Mutating a Minibinder Against NADH-Quinone Oxidoreductase Subunit C

The surface that the binder covers on NADH-quinone oxidoreductase subunit C, from Thermoprotei, is a set of β-strands and neighboring loops, with nonpolar side chains bordered by charged ones. The binder has 69 residues and lays its second and third helices across this surface. Every structure and outcome here is a model's prediction, and no binding has been measured.

Target: MEELGNECSLQPIGPYRYQCIIEKEKIRGLAHRLSAMETTFLLLTATDYPDEKKFELTYVFWNHASKSLIIIKTHVNRDSPQIDTISDLFPGATYSEAEAYDLVGVDFIGNPHIKRGIFAPTDVVEKGIFPLRKDSGV

Starting binder: NNKSSYKDAFAKVKAELEEEAKKYDIPDELLEAILDLIEELMRKSDDPEAYAQFIANLVKRIIKKIAKQ

Computed backbone of the complex, before any changes:
Amino acid sequence: MEELGNECSLQPIGPYRYQCIIEKEKIRGLAHRLSAMETTFLLLTATDYPDEKKFELTYVFWNHASKSLIIIKTHVNRDSPQIDTISDLFPGATYSEAEAYDLVGVDFIGNPHIKRGIFAPTDVVEKGIFPLRKDSGV
Amino acid sequence: NNKSSYKDAFAKVKAELEEEAKKYDIPDELLEAILDLIEELMRKSDDPEAYAQFIANLVKRIIKKIAKQ
């Protein structure tokens, strides 16, 4: 975990669990750091906070050396919801990013597999709706 | 959404993952950490039952990867 202390202040939040909240502009540097460790991408999810005009992104990694879950949280502006991809460093994230884009509307800049309609129904896509937003009406 | 509906889905996931973790001798505290994370994510979901199946399959893969190390 010491290698991440300079990229973010990892906080123990329980046994086997470390968390860090970062600015979205730090995601590339942190992902480069994690990819140089024995680290596996596990999942990414986006949570809609419409009252705060933000999406919270939760990235979860497994670090094999420390036998720990590393949870990275960051926020993007709901009105301009974009962040750099990590799929070039963690190919396992490609599907998770595409899903968050299609269902929630977060754009992962540089992911070549991002498009609408992979996960969302055609009628929803034609209406310009992101169905997992809390104000989507779906 | 309905927070009580995710609890039924989570209980099924928990039972399934407890059986899987026993096969691979995963420490109880590590399994608990994984389950706490999964419960948080399911609580935030609009479709907890569909999400539960996706997460259970993912975590079984994680458990196997942990056991290989």
């Amino acid at each position: 975990m010491e290698e991440l202390g300079n990229e973010c202040s990892l906080q123990p939040i329980g046994p086997y669990r470390y968390q860090c909240i970062i600015e979205k502009e730090k995601i590339r540097g942190l992902a480069h750091r994690l990819s140089a460790m024995e680290t596996t991408f596990l999942l990414l999810t986006a949570t809609d906070y419409p009252d705060e005009k933000k999406f919270e992104l939760t990235y979860v990694f497994w670090n094999h050396a420390s036998k720990s879950l590393i949870i990275i949280k960051t926020h993007v502006n709901r009105d301009s919801p974009q962040i750099d991809t990590i799929s070039d460093l963690f190919p396992g994230a490609t599907y998770s990013e595409a899903e968050a884009y299609d269902l929630v509307g977060v754009d992962f800049i540089g992911n070549p597999h991002i498009k609408r309609g992979i996960f969302a129904p055609t009628d929803v896509v034609e209406k310009g709706i992101f169905p997992l937003r809390k104000d989507s009406g779906v | 959404n309905n927070k009580s509906s995710y609890k039924d889905a989570f209980a099924k996931v928990k039972a399934e993952l407890e059986e899987e973790a026993k096969k691979y001798d995963i420490p109880d505290e590590l399994l608990e950490a994984i389950l706490d994370l999964i419960e948080e994510l399911m609580r935030k979901s609009d479709d907890p039952e569909a999400y539960a199946q996706f997460i259970a399959n993912l975590v079984k893969r994680i458990i196997k990867k942990i056991a290989k190390q």

At the outset, the binder's Leu30, Leu37 and Leu41 rest on target residues including Trp62, Val60 and Thr45, respectively. Each mutant is built from the incumbent, the best design so far, and compared with it.

D36E, in helix 2, is computed to be neutral. Glutamate keeps aspartate's salt bridge to the target's Arg17 and adds some packing against it, but the starting design remains the incumbent.

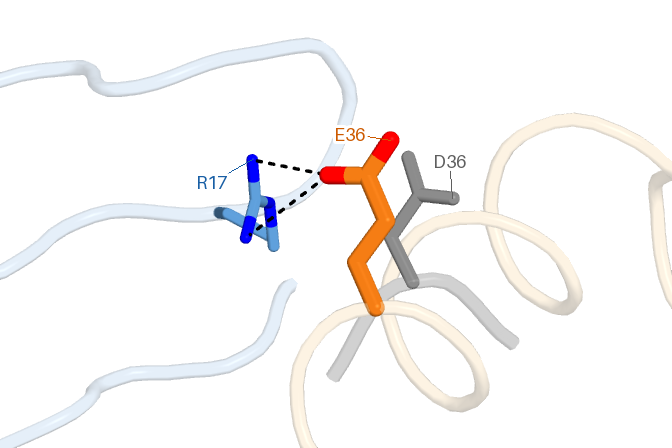
D36E beside the target's Arg17, with the old side chain gray, the new one orange and target residues blue. Dashes in these pictures mark polar contacts in a single prediction; the text follows the consensus of the predictions, so the two can differ.

F54Y, in helix 3, is predicted to be harmless but is not kept. Phenylalanine has no steady target contact, whereas tyrosine lies against the target's Glu99 and Leu103. Helix 2 loses contacts with the target's Pro15 and Arg17, which may offset the gain.

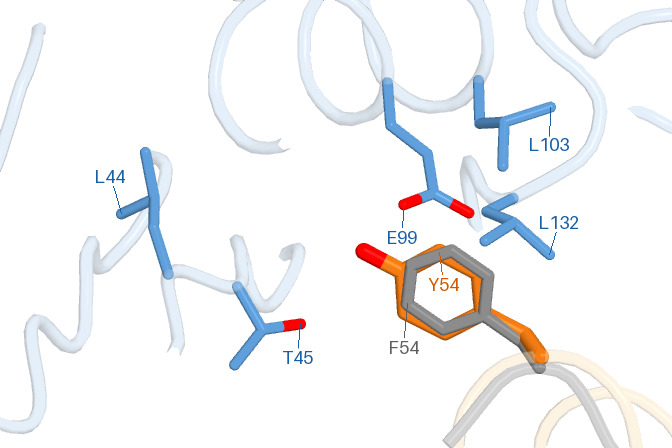
F54Y near target Glu99, Leu103 and Leu132, with the old binder overlaid on the new pose.

D46G, in the loop between these helices, is computed to be favorable and gives a new incumbent. Aspartate only grazes the target's Leu132, and glycine likewise grazes Leu132 and Lys134. Elsewhere, the binder's Leu37 gains target Ile71 and its Tyr51 gains Leu132, although Asp36 loses its salt bridge. Glycine's flexible backbone may let the helices settle better.

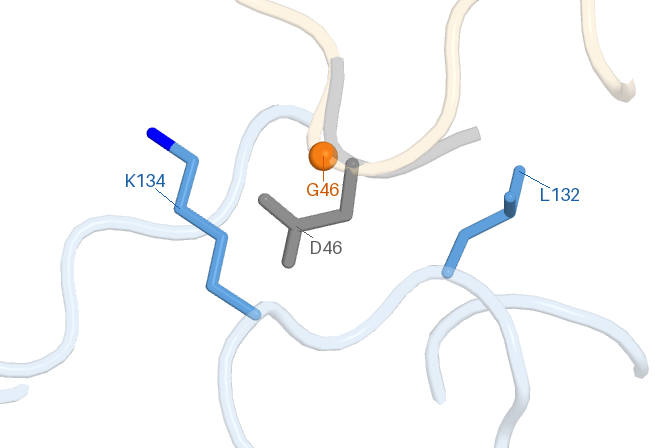
D46G near target Leu132 and Lys134, with the old binder overlaid on the new pose.

Q69N, at the binder's C-terminus, is predicted to be neutral. Glutamine hydrogen-bonds to and packs against the target's His64, while the shorter asparagine merely brushes His64 and Lys67. The incumbent stands.

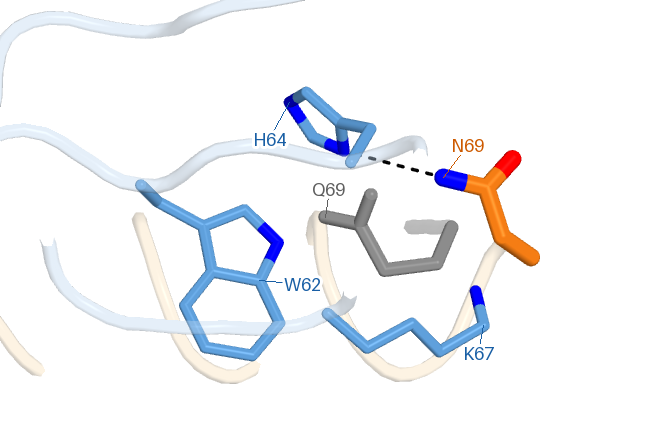
Q69N with target Trp62, His64 and Lys67.

For the loop mutation D47N, the computed effect is also neutral. Removing the charge trades packing on the target's Leu132 for a glancing contact with Val138, and the mutant is set aside.

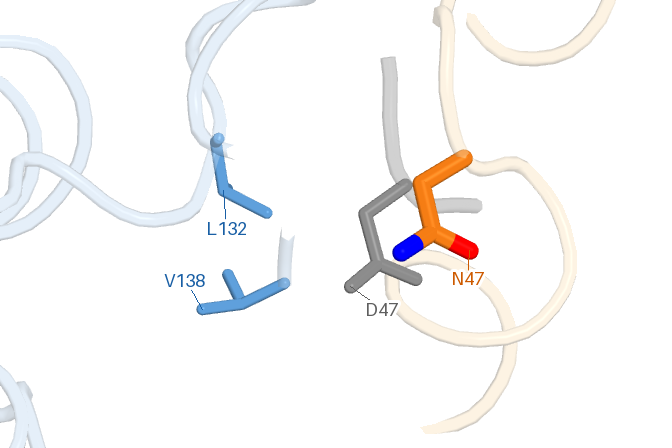
D47N with target Leu132 and Val138.

Together, I34V, D36Y and A50R are predicted to be harmful. Valine, like isoleucine, hardly reaches the target's Leu69. Tyrosine lies more fully against target Arg17 than aspartate does, and arginine skims target Pro131 where alanine skims Leu132. The binder's Leu37 loses target Ile71. The mutant is discarded, with no single mutation identifiable as the cause.

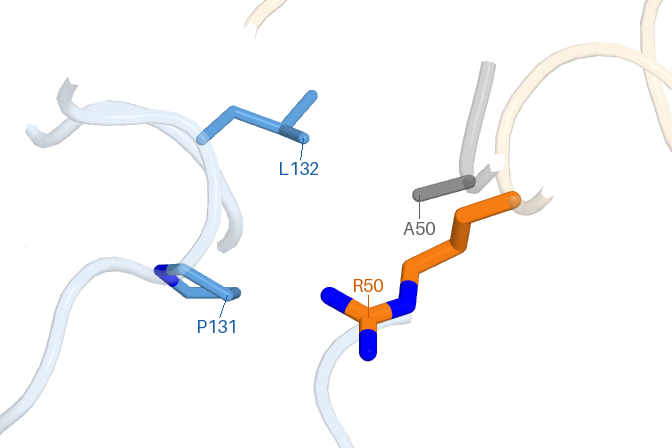
A50R with target Pro131 and Leu132.

A33K, in helix 2, is computed to be strongly unfavorable and is dropped. Alanine sits against the target's Arg17, but with lysine the model cannot place the binder reliably. Repulsion between the positive side chains is a plausible cause.

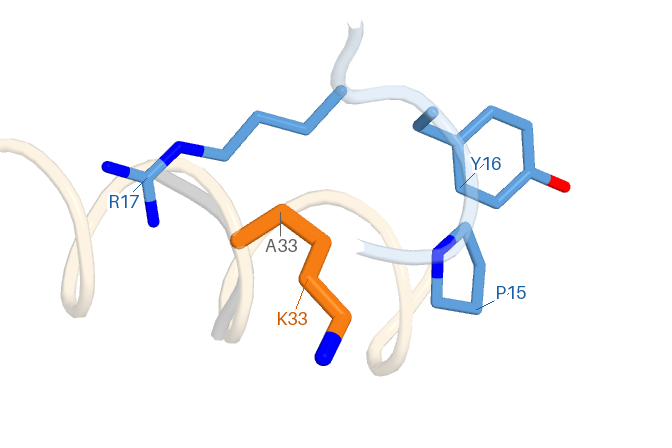
A33K with target Pro15, Tyr16 and Arg17.

L37W, one turn along, is predicted to be very harmful and is also dropped. Leucine fits against the target's Val60 and Ile71, whereas tryptophan yields no dependable complex. The site probably lacks room for so large a ring.

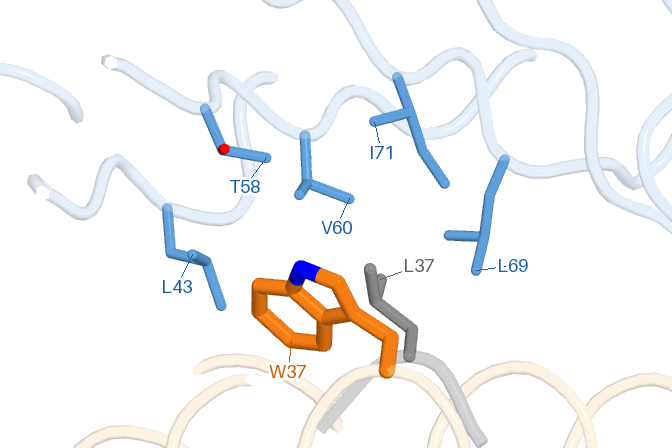
L37W among target Leu43, Thr58, Val60, Leu69 and Ile71.

L58I, in helix 3, is predicted to be harmless. Isoleucine packs against the target's Leu43, which leucine scarcely reaches in the incumbent, but this brings no advantage and leucine stays.

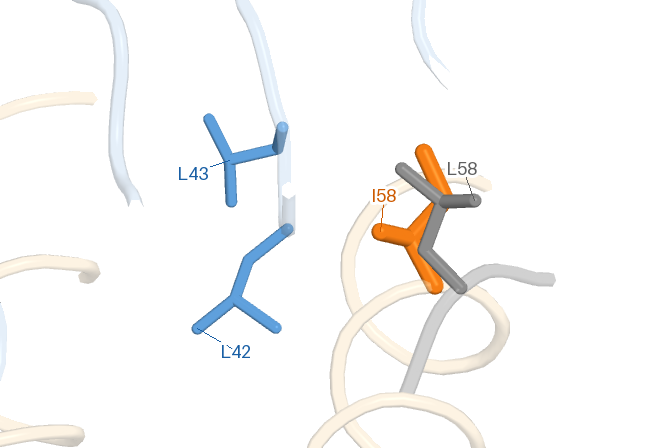
L58I with target Leu42 and Leu43.

The mutation A33Q is computed to be neutral and is not adopted. Glutamine keeps alanine's contact with the target's Arg17, adds a backbone hydrogen bond there and reaches Pro15, while the binder's Lys44 loses its salt bridge to target Glu56. Since a long uncharged side chain fits, lysine's trouble here is more likely charge than size.

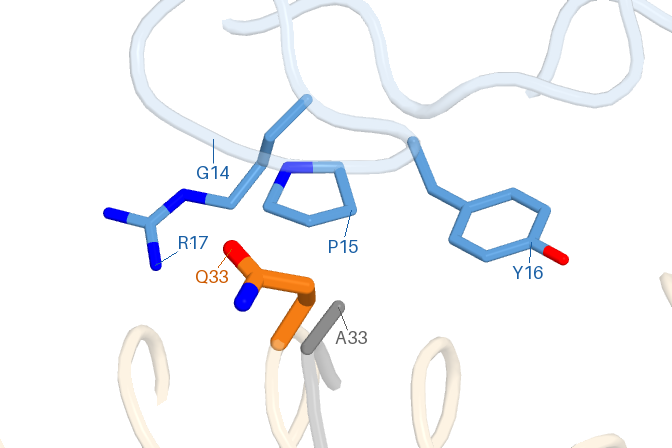
A33Q with target Gly14, Pro15, Tyr16 and Arg17.

L58K is computed to be strongly favorable and becomes the incumbent. Leucine's marginal contact with the target's Leu43 gives way to a salt bridge with Glu99. The binder's Leu30, Ile55 and Ile66 also gain packing on target Leu69, Leu43 and Leu42, respectively, though its Tyr51 loses Leu132. Given the isoleucine result, this position seems to profit more from a complementary charge than from extra nonpolar contact.

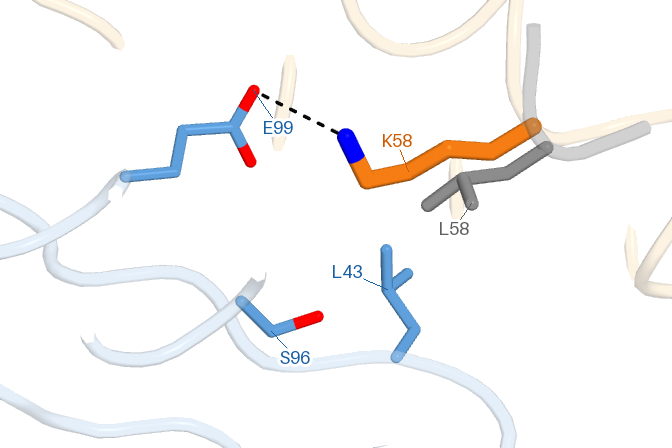
L58K with target Leu43, Ser96 and Glu99.

The combination of L30A, I34N and A50G is predicted to be very harmful, and the model finds no trustworthy placement for it. In the incumbent, Leu30 nestles against the target's Tyr16, Trp62 and Leu69, while Ile34 and Ala50 make only faint contacts. Shortening the leucine removes nonpolar surface, and asparagine and glycine can destabilize helices, so any of these could contribute. None is kept.

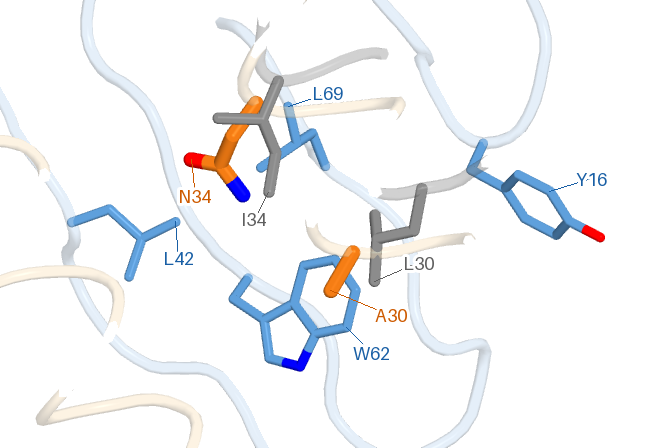
L30A and I34N with target Tyr16, Leu42, Trp62 and Leu69.

L41R, in helix 2, is computed to be strongly unfavorable and is rejected. Leucine rests on the target's Thr45 and Thr58, while arginine keeps Thr45 and forms a salt bridge with Glu99. However, the binder loses the salt bridge from its Glu40 to target Lys73, and the hydrogen bonds from its Lys44 to target Lys134 and its Tyr51 to target Thr45. The long, charged side chain appears to disturb its neighbors.

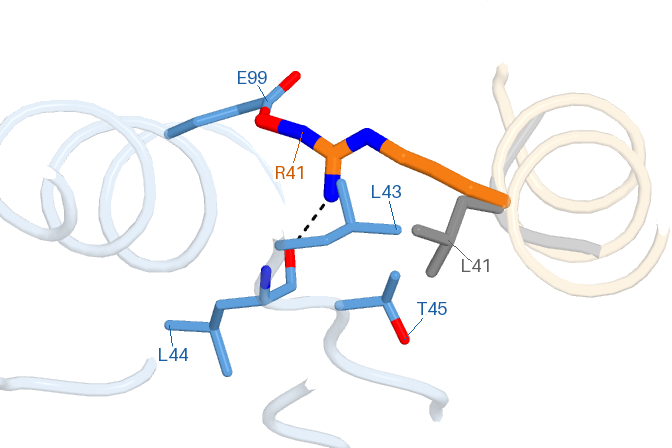
L41R near target Leu43, Thr45 and Glu99, with the old binder overlaid on the new pose.

At the same position, L41Y is predicted to be very harmful too, so leucine stays. Tyrosine retains both threonine contacts, and the binder's Asp36 and Lys44 gain interactions. In helix 3, though, Tyr51 loses its hydrogen bond, and Ile55 and Lys65 lose packing on target Leu43 and Thr40. Both replacements suggest that a larger, more polar residue here unsettles the interface.

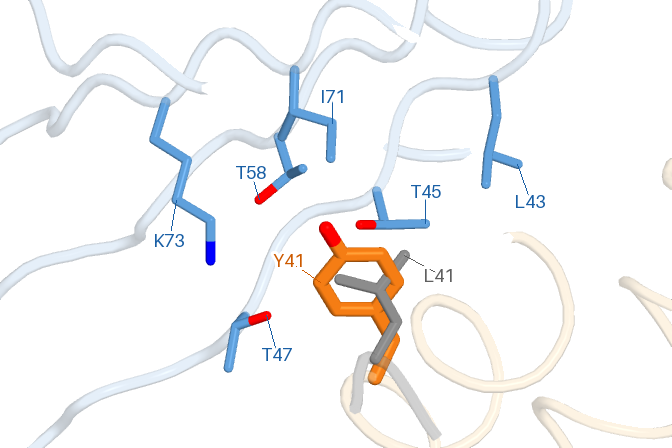
L41Y among target Leu43, Thr45, Thr58, Ile71 and Lys73.

A50M, early in helix 3, is predicted to be helpful and is carried forward. Where alanine hardly meets the target's Leu132, methionine packs against both Pro131 and Leu132, and the binder's Phe54 gains target Phe119. A flexible, nonpolar side chain seems well matched to this hydrophobic stretch of loop.

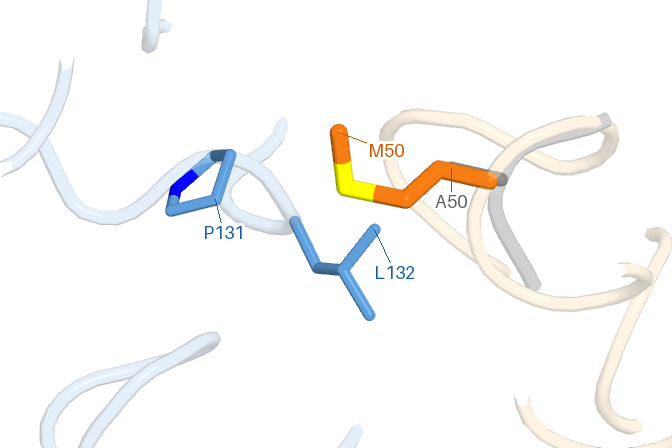
A50M with target Pro131 and Leu132.

Made together, M42I, D47N and Q69N are computed to be favorable and give a new incumbent. Neither methionine nor isoleucine at binder position 42 contacts the target steadily. Asn47 hydrogen-bonds to the backbone of target Val138, replacing aspartate's faint contacts with Pro131 and Leu132. Asn69 packs on target His64 and makes a backbone hydrogen bond with Lys67, to which glutamine also bonds. The binder's Leu30 loses target Leu69. Each asparagine is neutral alone in an earlier background and M42I is never isolated, so the credit belongs to the set.

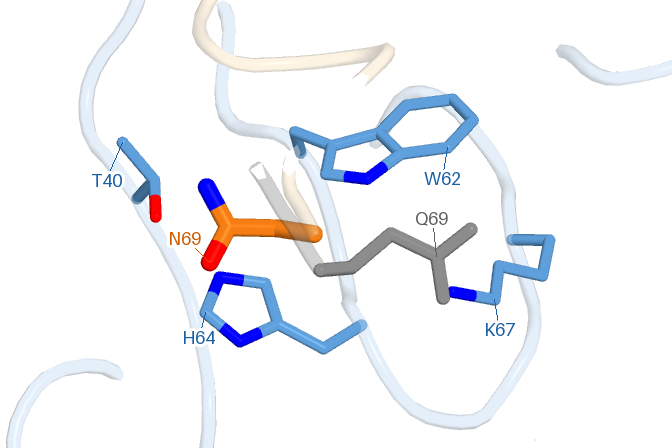
Q69N with target Thr40, Trp62, His64 and Lys67.

K44R, in helix 2, is predicted to be harmless and is not retained. Arginine preserves lysine's backbone hydrogen bond with the target's Lys134 and adds a hydrogen bond to Tyr49, but the binder's Asn69 loses its bond with target Lys67.

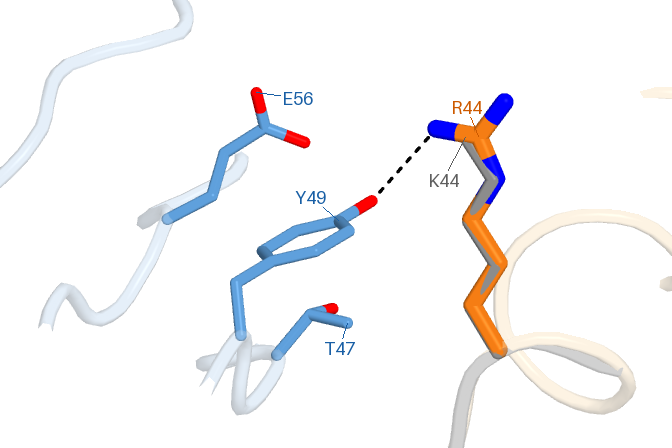
K44R with target Thr47, Tyr49 and Glu56.

The best design carries M42I, D46G, D47N, A50M, L58K and Q69N. It is predicted to be far better than the start, and its interface is modelled with confidence.

Final binder: NNKSSYKDAFAKVKAELEEEAKKYDIPDELLEAILDLIEELIRKSGNPEMYAQFIANKVKRIIKKIAKN

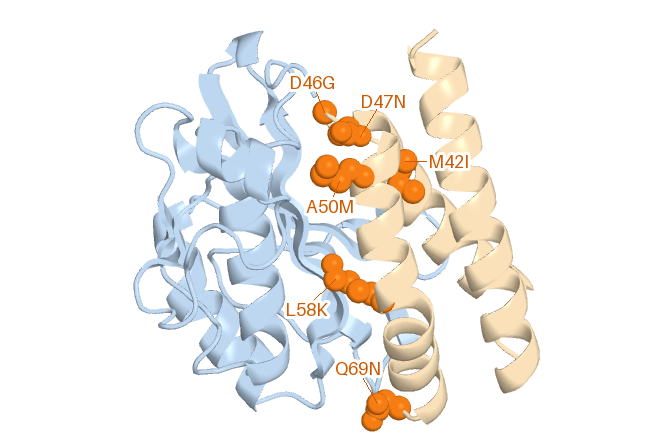
The final complex, with the target pale blue, the binder pale orange and side chains that differ from the start as orange spheres.

Against this target, the predictions favor a nonpolar core of moderately sized side chains. The binder's Leu37 covers target Val60 and Ile71, and its Leu41 covers Thr45 and Thr58. Its Leu30 and Ile66 meet target Trp62, although neither is tested alone. Around this core, the predictions favor lysine at binder position 58 to pair with target Glu99, methionine at 50 against target Pro131 and Leu132, and glycine at 46, whose backbone bonds to that of Leu132 in the final model. The binder's Glu40 pairs with target Lys73, and its asparagines at 47 and 69 supply hydrogen bonds at the edges, with support only as part of a group. The changes to avoid are lysine at 33 beside target Arg17, tryptophan at 37, and larger, more polar residues at 41, even when they offer a new salt bridge.